# Tuning a nanobody against a Listeria Spo0E-like protein

Target sequence: MISERQKLLNSIYQQLATVRTHSERYAENVSEKMLNASNKELELILGDVISYQLDYERKMENHPPRRRGDYDYR

Starting nanobody (VHH): QVQLVESGGGLVQAGASLRLSCAASGSISDLRILYAGWYRQAPGKQRELVAAIRGFADKTNYADSVKGRFTISRDRAKNMVYLQMNSLKPEDTAVYYCNFYWLRSGILEESWGQGTQVTVSS

Here is the predicted structure of the unmutated complex.
Amino acid sequence: MISERQKLLNSIYQQLATVRTHSERYAENVSEKMLNASNKELELILGDVISYQLDYERKMENHPPRRRGDYDYR
Amino acid sequence: QVQLVESGGGLVQAGASLRLSCAASGSISDLRILYAGWYRQAPGKQRELVAAIRGFADKTNYADSVKGRFTISRDRAKNMVYLQMNSLKPEDTAVYYCNFYWLRSGILEESWGQGTQVTVSS
Repeated sequence: MISERQKLLNSIYQQLATVRTHSERYAENVSEKMLNASNKELELILGDVISYQLDYERKMENHPPRRRGDYDYR
Repeated sequence: QVQLVESGGGLVQAGASLRLSCAASGSISDLRILYAGWYRQAPGKQRELVAAIRGFADKTNYADSVKGRFTISRDRAKNMVYLQMNSLKPEDTAVYYCNFYWLRSGILEESWGQGTQVTVSS
């Protein structure tokens, strides 16, 4: 049986898979924060990752990057 | 599944105000909204983000075209998200959609509303 914590972790990793394609440093930093995070902290992390990806998509609509990685430190 | 219902749209004159509401409905007692956004789509144009609210501290984000005129807010207890639209312009004419990312027992879900029409005449 998968715990609520494991389901949260899986949800974050699913979102990070997309984020990692363009922001590897950010995704690595998030992964490190998850190691000792409480379930409440994991919920906040998931919301932040969702927002990060959506902010990236908005930037891509207006200012396409010349190469991958231009937004890695955001 | 959670259904989102928008309300508050209509036909108004330029310079008027409207307040949109987005309600999450269903028999779900532990709904946790992580992100909510208002998007709009005018005929022949791509859907664009208008405003978003997220996180524990209710951090907000706005499209440049609406900054200073629109305010997003939410009521966590009622699972409601609002968009206060002031100083409306004809260019704000669009169908407005709300979007939630939320948790059901640790599983991330995304929901969209059906849309509400806002028409601003000059």

The target is a Spo0E-like sporulation regulatory protein from Listeria, possibly one domain of it. The site is helical and draws on two stretches, Glu4 to Gln15 and Glu43 to Glu61, where leucines and an isoleucine lie among polar and charged residues. Numbering runs sequentially along each chain, without an antibody numbering scheme.

All structures and binding effects here are computed predictions, not experimental findings. Each round mutates the current lead, the best binder so far, beginning with a design that cannot be placed reliably on the target.

## Round 1: R54N

The R54N variant is predicted to bind more strongly than the starting design. The nanobody now takes a defined position, with Asn54 in CDR2 hydrogen bonding to target Asp48 and Ser51. A short amide that both donates and accepts hydrogen bonds probably fits here better than a long arginine. This variant becomes the current lead.

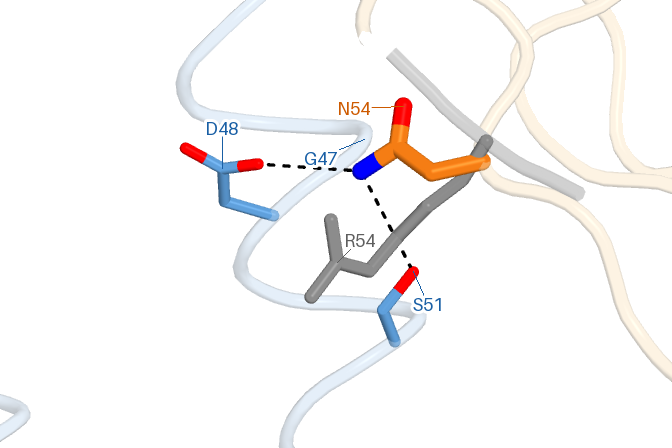
R54N beside target Gly47, Asp48 and Ser51, with the old side chain gray, the new one orange and target residues blue. Throughout, dashed lines are the polar contacts of just the one model drawn; a bond that most other predictions lack is treated as absent in the text.

## Round 2: L108T

L108T renders the binder less potent in the prediction. Leu108 in CDR3 rests against target Gln15, Leu46 and Ile50, while its backbone hydrogen bonds to target Ser11. With threonine, the binding mode becomes uncertain, perhaps because a shorter, polar side chain covers this largely nonpolar patch poorly. Leucine stays.

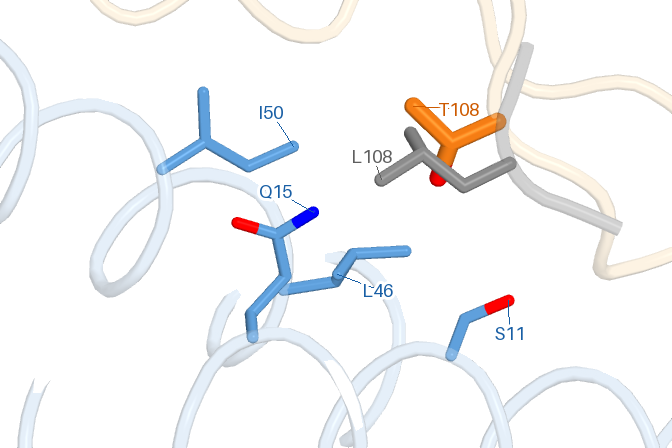
L108T with target Ser11, Gln15, Leu46 and Ile50.

## Round 3: L103I + S105A + G106R

L103I + S105A + G106R is a heavy loser for predicted binding. In the lead's CDR3, Leu103 contacts target Leu8, Glu43 and Leu46, and Ser105 grazes target Glu4 and Lys7. The Gly106 backbone hydrogen bonds to target Ser11 and to the backbone of target Leu8. The variant has no dependable placement, and no single mutation can be blamed. All three are dropped.

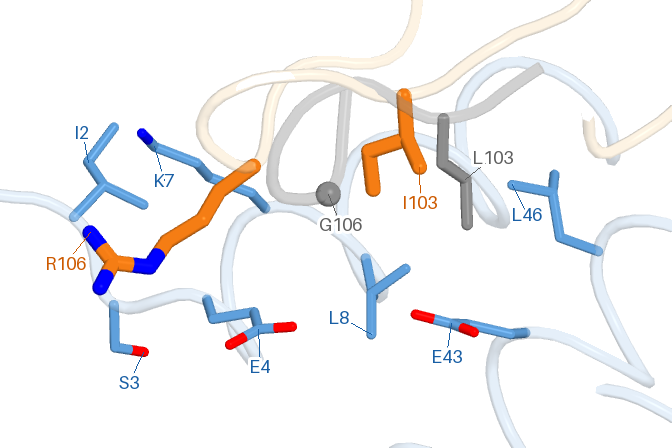
G106R and L103I near target Glu4, Lys7, Leu8, Glu43 and Leu46.

## Round 4: L108Y

If you make L108Y, predicted binding goes down. The complex is no longer well defined, so tyrosine's contacts cannot be read. Its rigid ring may be awkward where leucine fits against target Gln15, Leu46 and Ile50. The lead is unchanged.

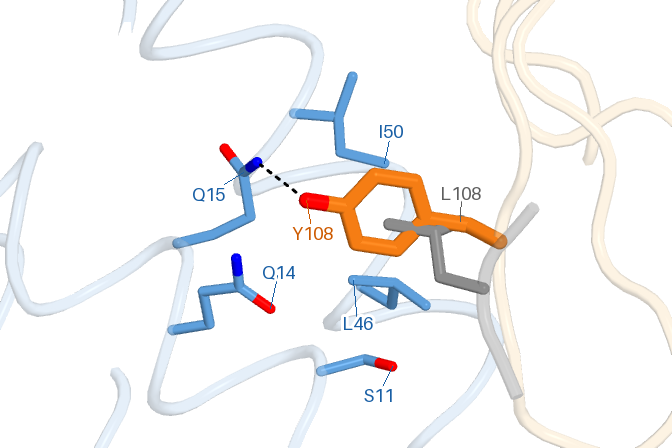
L108Y with target Ser11, Gln14, Gln15, Leu46 and Ile50.

## Round 5: N61Q + Y101M + G106Y

In silico, N61Q + Y101M + G106Y should lower affinity sharply. The mutations alter Asn61 in CDR2, which hydrogen bonds to target Asp55; Tyr101 in CDR3, which leans on target Ile50; and Gly106, whose backbone bonds to target Leu8 and Ser11. Any of these changes could explain why the variant cannot be positioned reliably. None is kept.

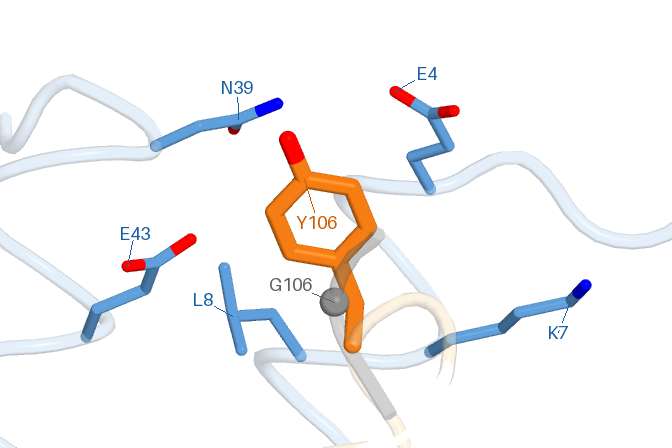
G106Y near target Glu4, Lys7, Leu8, Asn39 and Glu43.

## Round 6: L108V

L108V is classed as affinity-reducing in the prediction. Valine still reaches target Leu46 and Ile50, but gives up the Gln15 contact and the backbone bond to Ser11. The nanobody shifts, and its Gly106 loses the backbone bond to target Leu8. Nonpolar character alone seems insufficient without leucine's reach, so Leu108 remains.

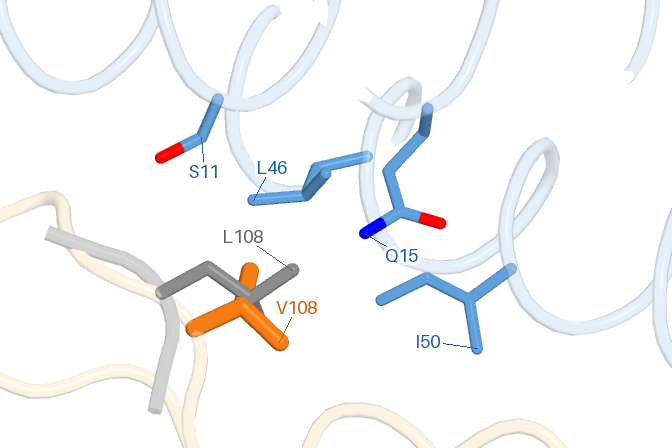
L108V with target Ser11, Gln15, Leu46 and Ile50.

## Round 7: L108F

The L108F variant, set against the current lead, is a much weaker binder in the model and is discarded. No clear binding mode replaces leucine's fit against target Gln15, Leu46 and Ile50. With smaller and aromatic replacements both faring worse, the patch appears to select for shape.

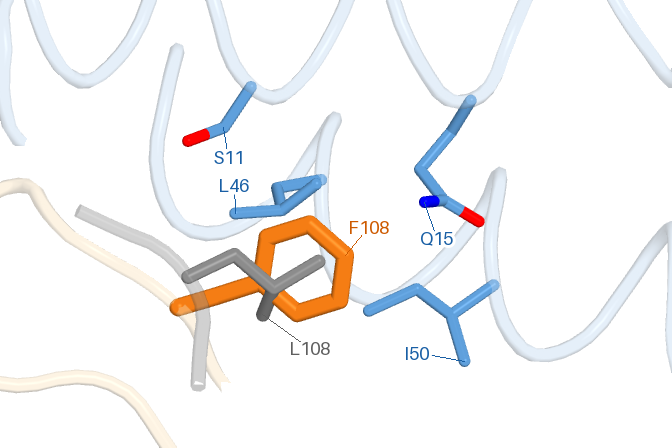
L108F with target Ser11, Gln15, Leu46 and Ile50.

## Round 8: I107H

I107H leaves the binder with lower predicted potency. Ile107 in CDR3 lies against target Lys7, whereas histidine only brushes target Ser11. The neighboring Gly106 also loses its backbone bond to target Leu8. Isoleucine, which is retained, probably suits the hydrocarbon stem of the lysine better than a polar ring does.

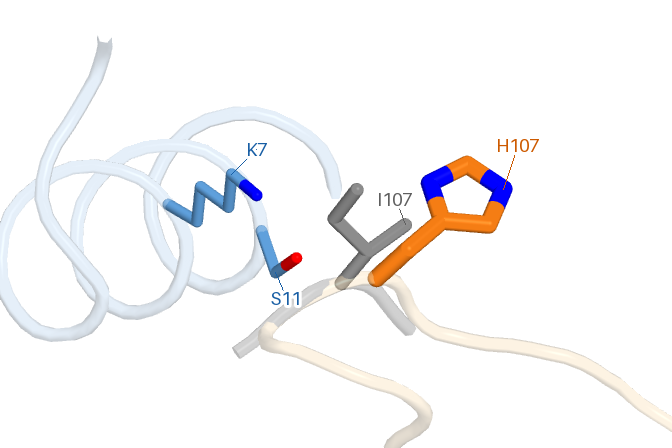
I107H with target Lys7 and Ser11.

## Round 9: Y101G

Y101G counts as a major setback for predicted binding. It removes the ring that covers target Ile50, and the complex becomes uncertain. Lost nonpolar contact is a likely cause, though glycine may also loosen CDR3. The lead keeps Tyr101.

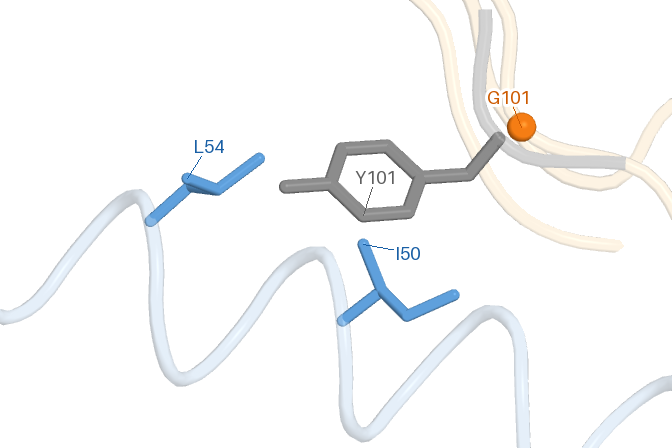
Y101G laid onto the earlier design's pose, with target Ile50 and Leu54.

## Round 10: S105K

With S105K, predicted binding stays about where it was. Ser105 only skims target Glu4 and Lys7. Lysine settles against Glu4 but forms no salt bridge, so nearby opposite charges bring no evident benefit. The mutation is not adopted.

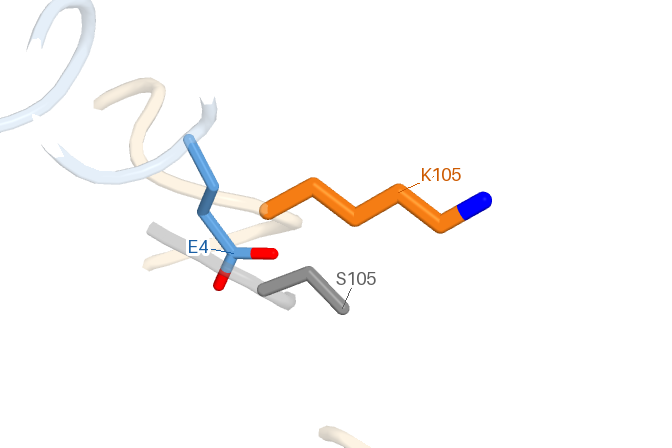
S105K beside target Glu4.

## Round 11: A57R

In silico, A57R should raise affinity. Ala57 in CDR2 makes no lasting target contact, while arginine reaches target Asp48, lies against it and forms a salt bridge. The gain plausibly comes from this charge pair, formed with the same aspartate that the binder's Asn54 engages. A57R joins the lead.

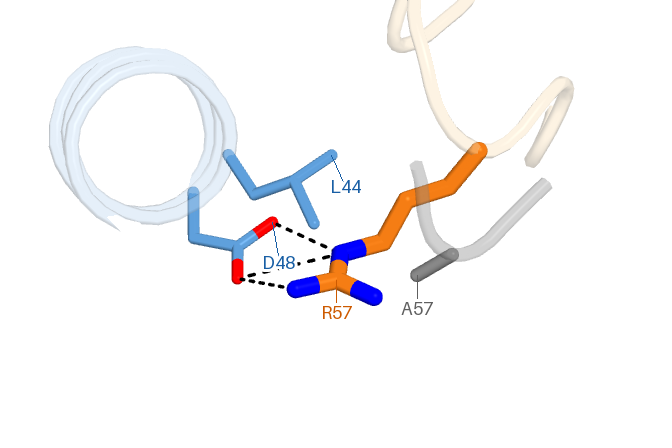
A57R with target Leu44 and Asp48.

## Round 12: L103H

The prediction classes L103H as affinity-enhancing. Leu103 touches target Leu8 and Glu43; histidine leaves Leu8 but adds a hydrogen bond to Glu43. In CDR1, Arg32 gains contact with target Glu43 and Leu34 with target Gly47. These additions apparently outweigh the loss of the binder's Gly106 backbone bond to target Leu8 and its Leu108 contact with target Leu46. His103 is carried forward.

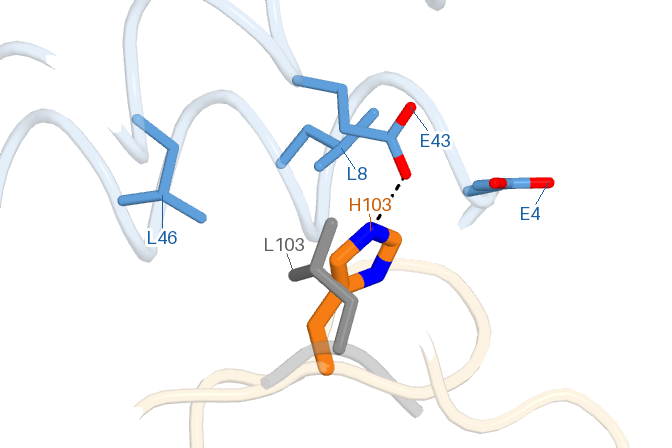
L103H with target Glu4, Leu8, Glu43 and Leu46.

## Round 13: Y35W + F56L + H103L

The Y35W + F56L + H103L variant is a stronger predicted binder than the current lead, and replaces it. In CDR1, Trp35 keeps tyrosine's contacts with target Ile50 and Leu54 and extends to Ser51. Leu56 in CDR2 meets target Glu43 and Leu44, as phenylalanine does. Restored Leu103 trades the Glu43 hydrogen bond for contact with target Leu8, and the binder's Leu108 regains target Leu46. Broader nonpolar coverage may explain the gain, but the credit belongs to the combination.

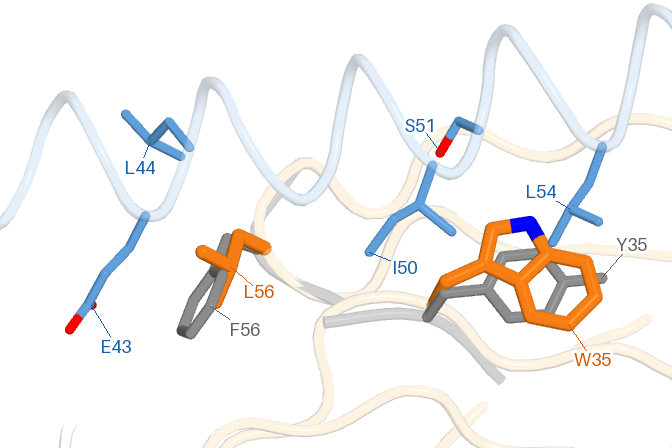
Y35W and F56L with target Glu43, Leu44, Ile50, Ser51 and Leu54.

## Round 14: R57W

R57W renders the binder far less potent in the model. Arg57 lies along target Leu44 and Asp48 and forms a salt bridge with the latter, whereas tryptophan holds no stable contact. Neither alanine nor tryptophan engages the target here, suggesting that charge and flexible reach matter more than bulk. Arg57 stays.

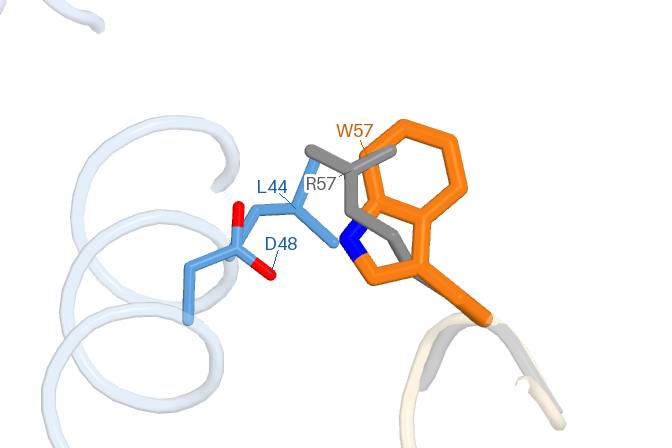
R57W with target Leu44 and Asp48, the old binder laid onto the new pose.

## Round 15: L34M + L56N + L108A

L34M + L56N + L108A is a severe loss for predicted binding and is set aside. In the lead, Leu34 covers target Leu46, Gly47 and Ile50, Leu56 meets target Glu43 and Leu44, and Leu108 occupies the patch around target Ile50. Replacing all three leaves the placement unresolved. Earlier rounds make L108A a suspect, but its share cannot be separated.

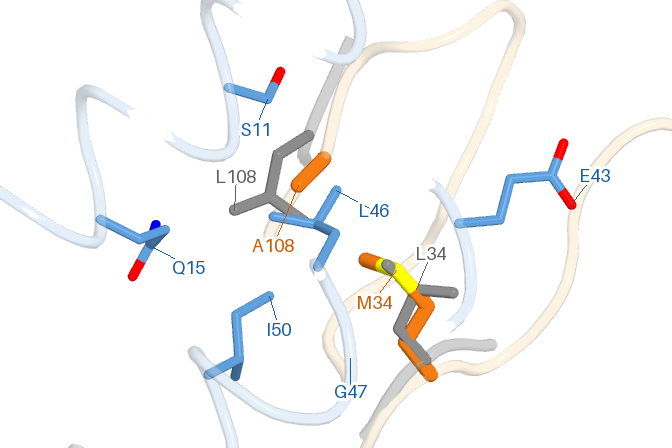
L34M and L108A with target Ser11, Gln15, Glu43, Leu46, Gly47 and Ile50.

## Round 16: L103F

If you make L103F, predicted binding falls steeply. Phenylalanine keeps target Leu8 and reaches Leu46, but leaves Glu43. The binder's Gly106 and Leu108 lose their backbone bonds to target Ser11, and Ile107 parts from target Lys7. The ring may displace CDR3, and unlike the smaller histidine it cannot hydrogen bond to Glu43. Leu103 is retained.

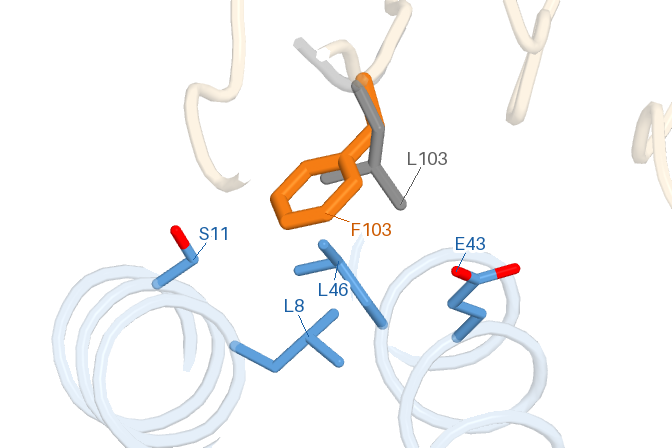
L103F with target Leu8, Ser11, Glu43 and Leu46.

## Round 17: G55S + W102Y + G106S

In silico, G55S + W102Y + G106S should increase affinity. Positions 55 in CDR2 and 102 in CDR3 make no persistent target contact before or after. Ser106 rests against target Glu4 and Lys7, in place of glycine's backbone bond to Ser11. The binder's Leu108 also loses its bond to target Ser11, and Leu34 loses target Ile50. These contacts do not clearly explain the gain, and all three mutations enter the lead together.

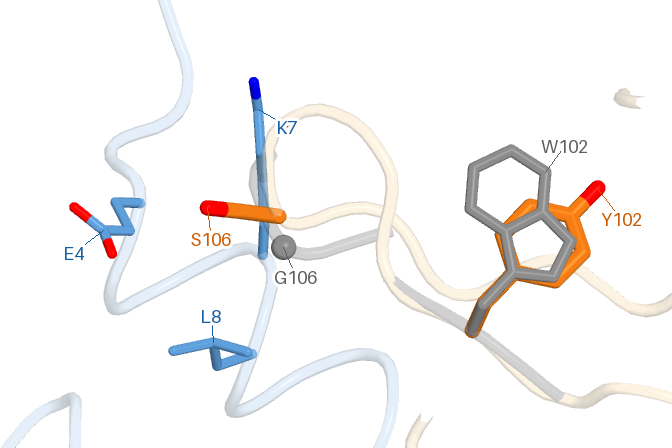
G106S and W102Y with target Glu4, Lys7 and Leu8.

## Round 18: R32Y + L56P + S105A

R32Y + L56P + S105A is classed as strongly affinity-reducing in the prediction. Tyr32 still touches target Glu43 but cannot preserve arginine's salt bridge. Pro56 keeps target Leu44 and loses Glu43, while Ala105, like serine, just grazes target Lys7. A weaker hold on Glu43 is a plausible cause, though no mutation is tested alone. The lead stands.

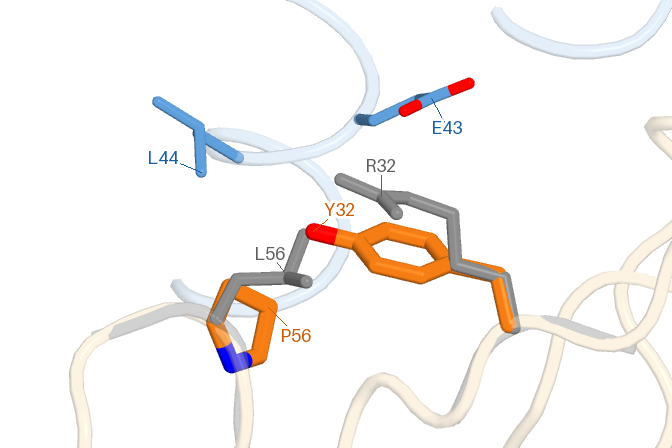
L56P and R32Y with target Glu43 and Leu44.

## The resulting design

The best design, from round 17, carries Y35W + R54N + G55S + F56L + A57R + W102Y + G106S. It is predicted to bind far better than the start, and its interface is modelled with confidence.

Final sequence: QVQLVESGGGLVQAGASLRLSCAASGSISDLRILWAGWYRQAPGKQRELVAAINSLRDKTNYADSVKGRFTISRDRAKNMVYLQMNSLKPEDTAVYYCNFYYLRSSILEESWGQGTQVTVSS

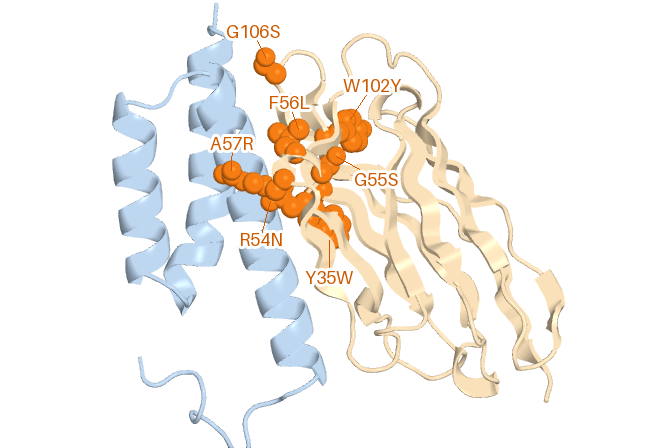
The whole final complex, with the target pale blue, the binder pale orange and side chains that differ from the start as orange spheres.

## What this target wants from a binder

The predictions favor close-fitting nonpolar side chains over target Leu46, Ile50 and Leu54. Binder position 108 prefers leucine to every replacement tried, and Tyr101 supplies a ring against target Ile50 and Leu54. Leu34 and Trp35 extend this cover, and Leu56 meets target Leu44, although these three are never varied alone. Framework Leu49 adds contact with target Arg58.

For the acidic residues, the predictions favor polar or positive partners: Asn54 for target Asp48 and Ser51, Arg57 for Asp48, and, on less direct evidence, Arg32 for Glu43. Binder position 103 accepts leucine or histidine, both of which touch target Glu43. Ile107 suits target Lys7, and position 106 accommodates glycine or, in combination, serine. Lysine at 105 makes little difference.

The predictions argue against shortening Leu108 or making it aromatic, stripping the ring from Tyr101, and placing phenylalanine at 103, histidine at 107 or tryptophan at 57.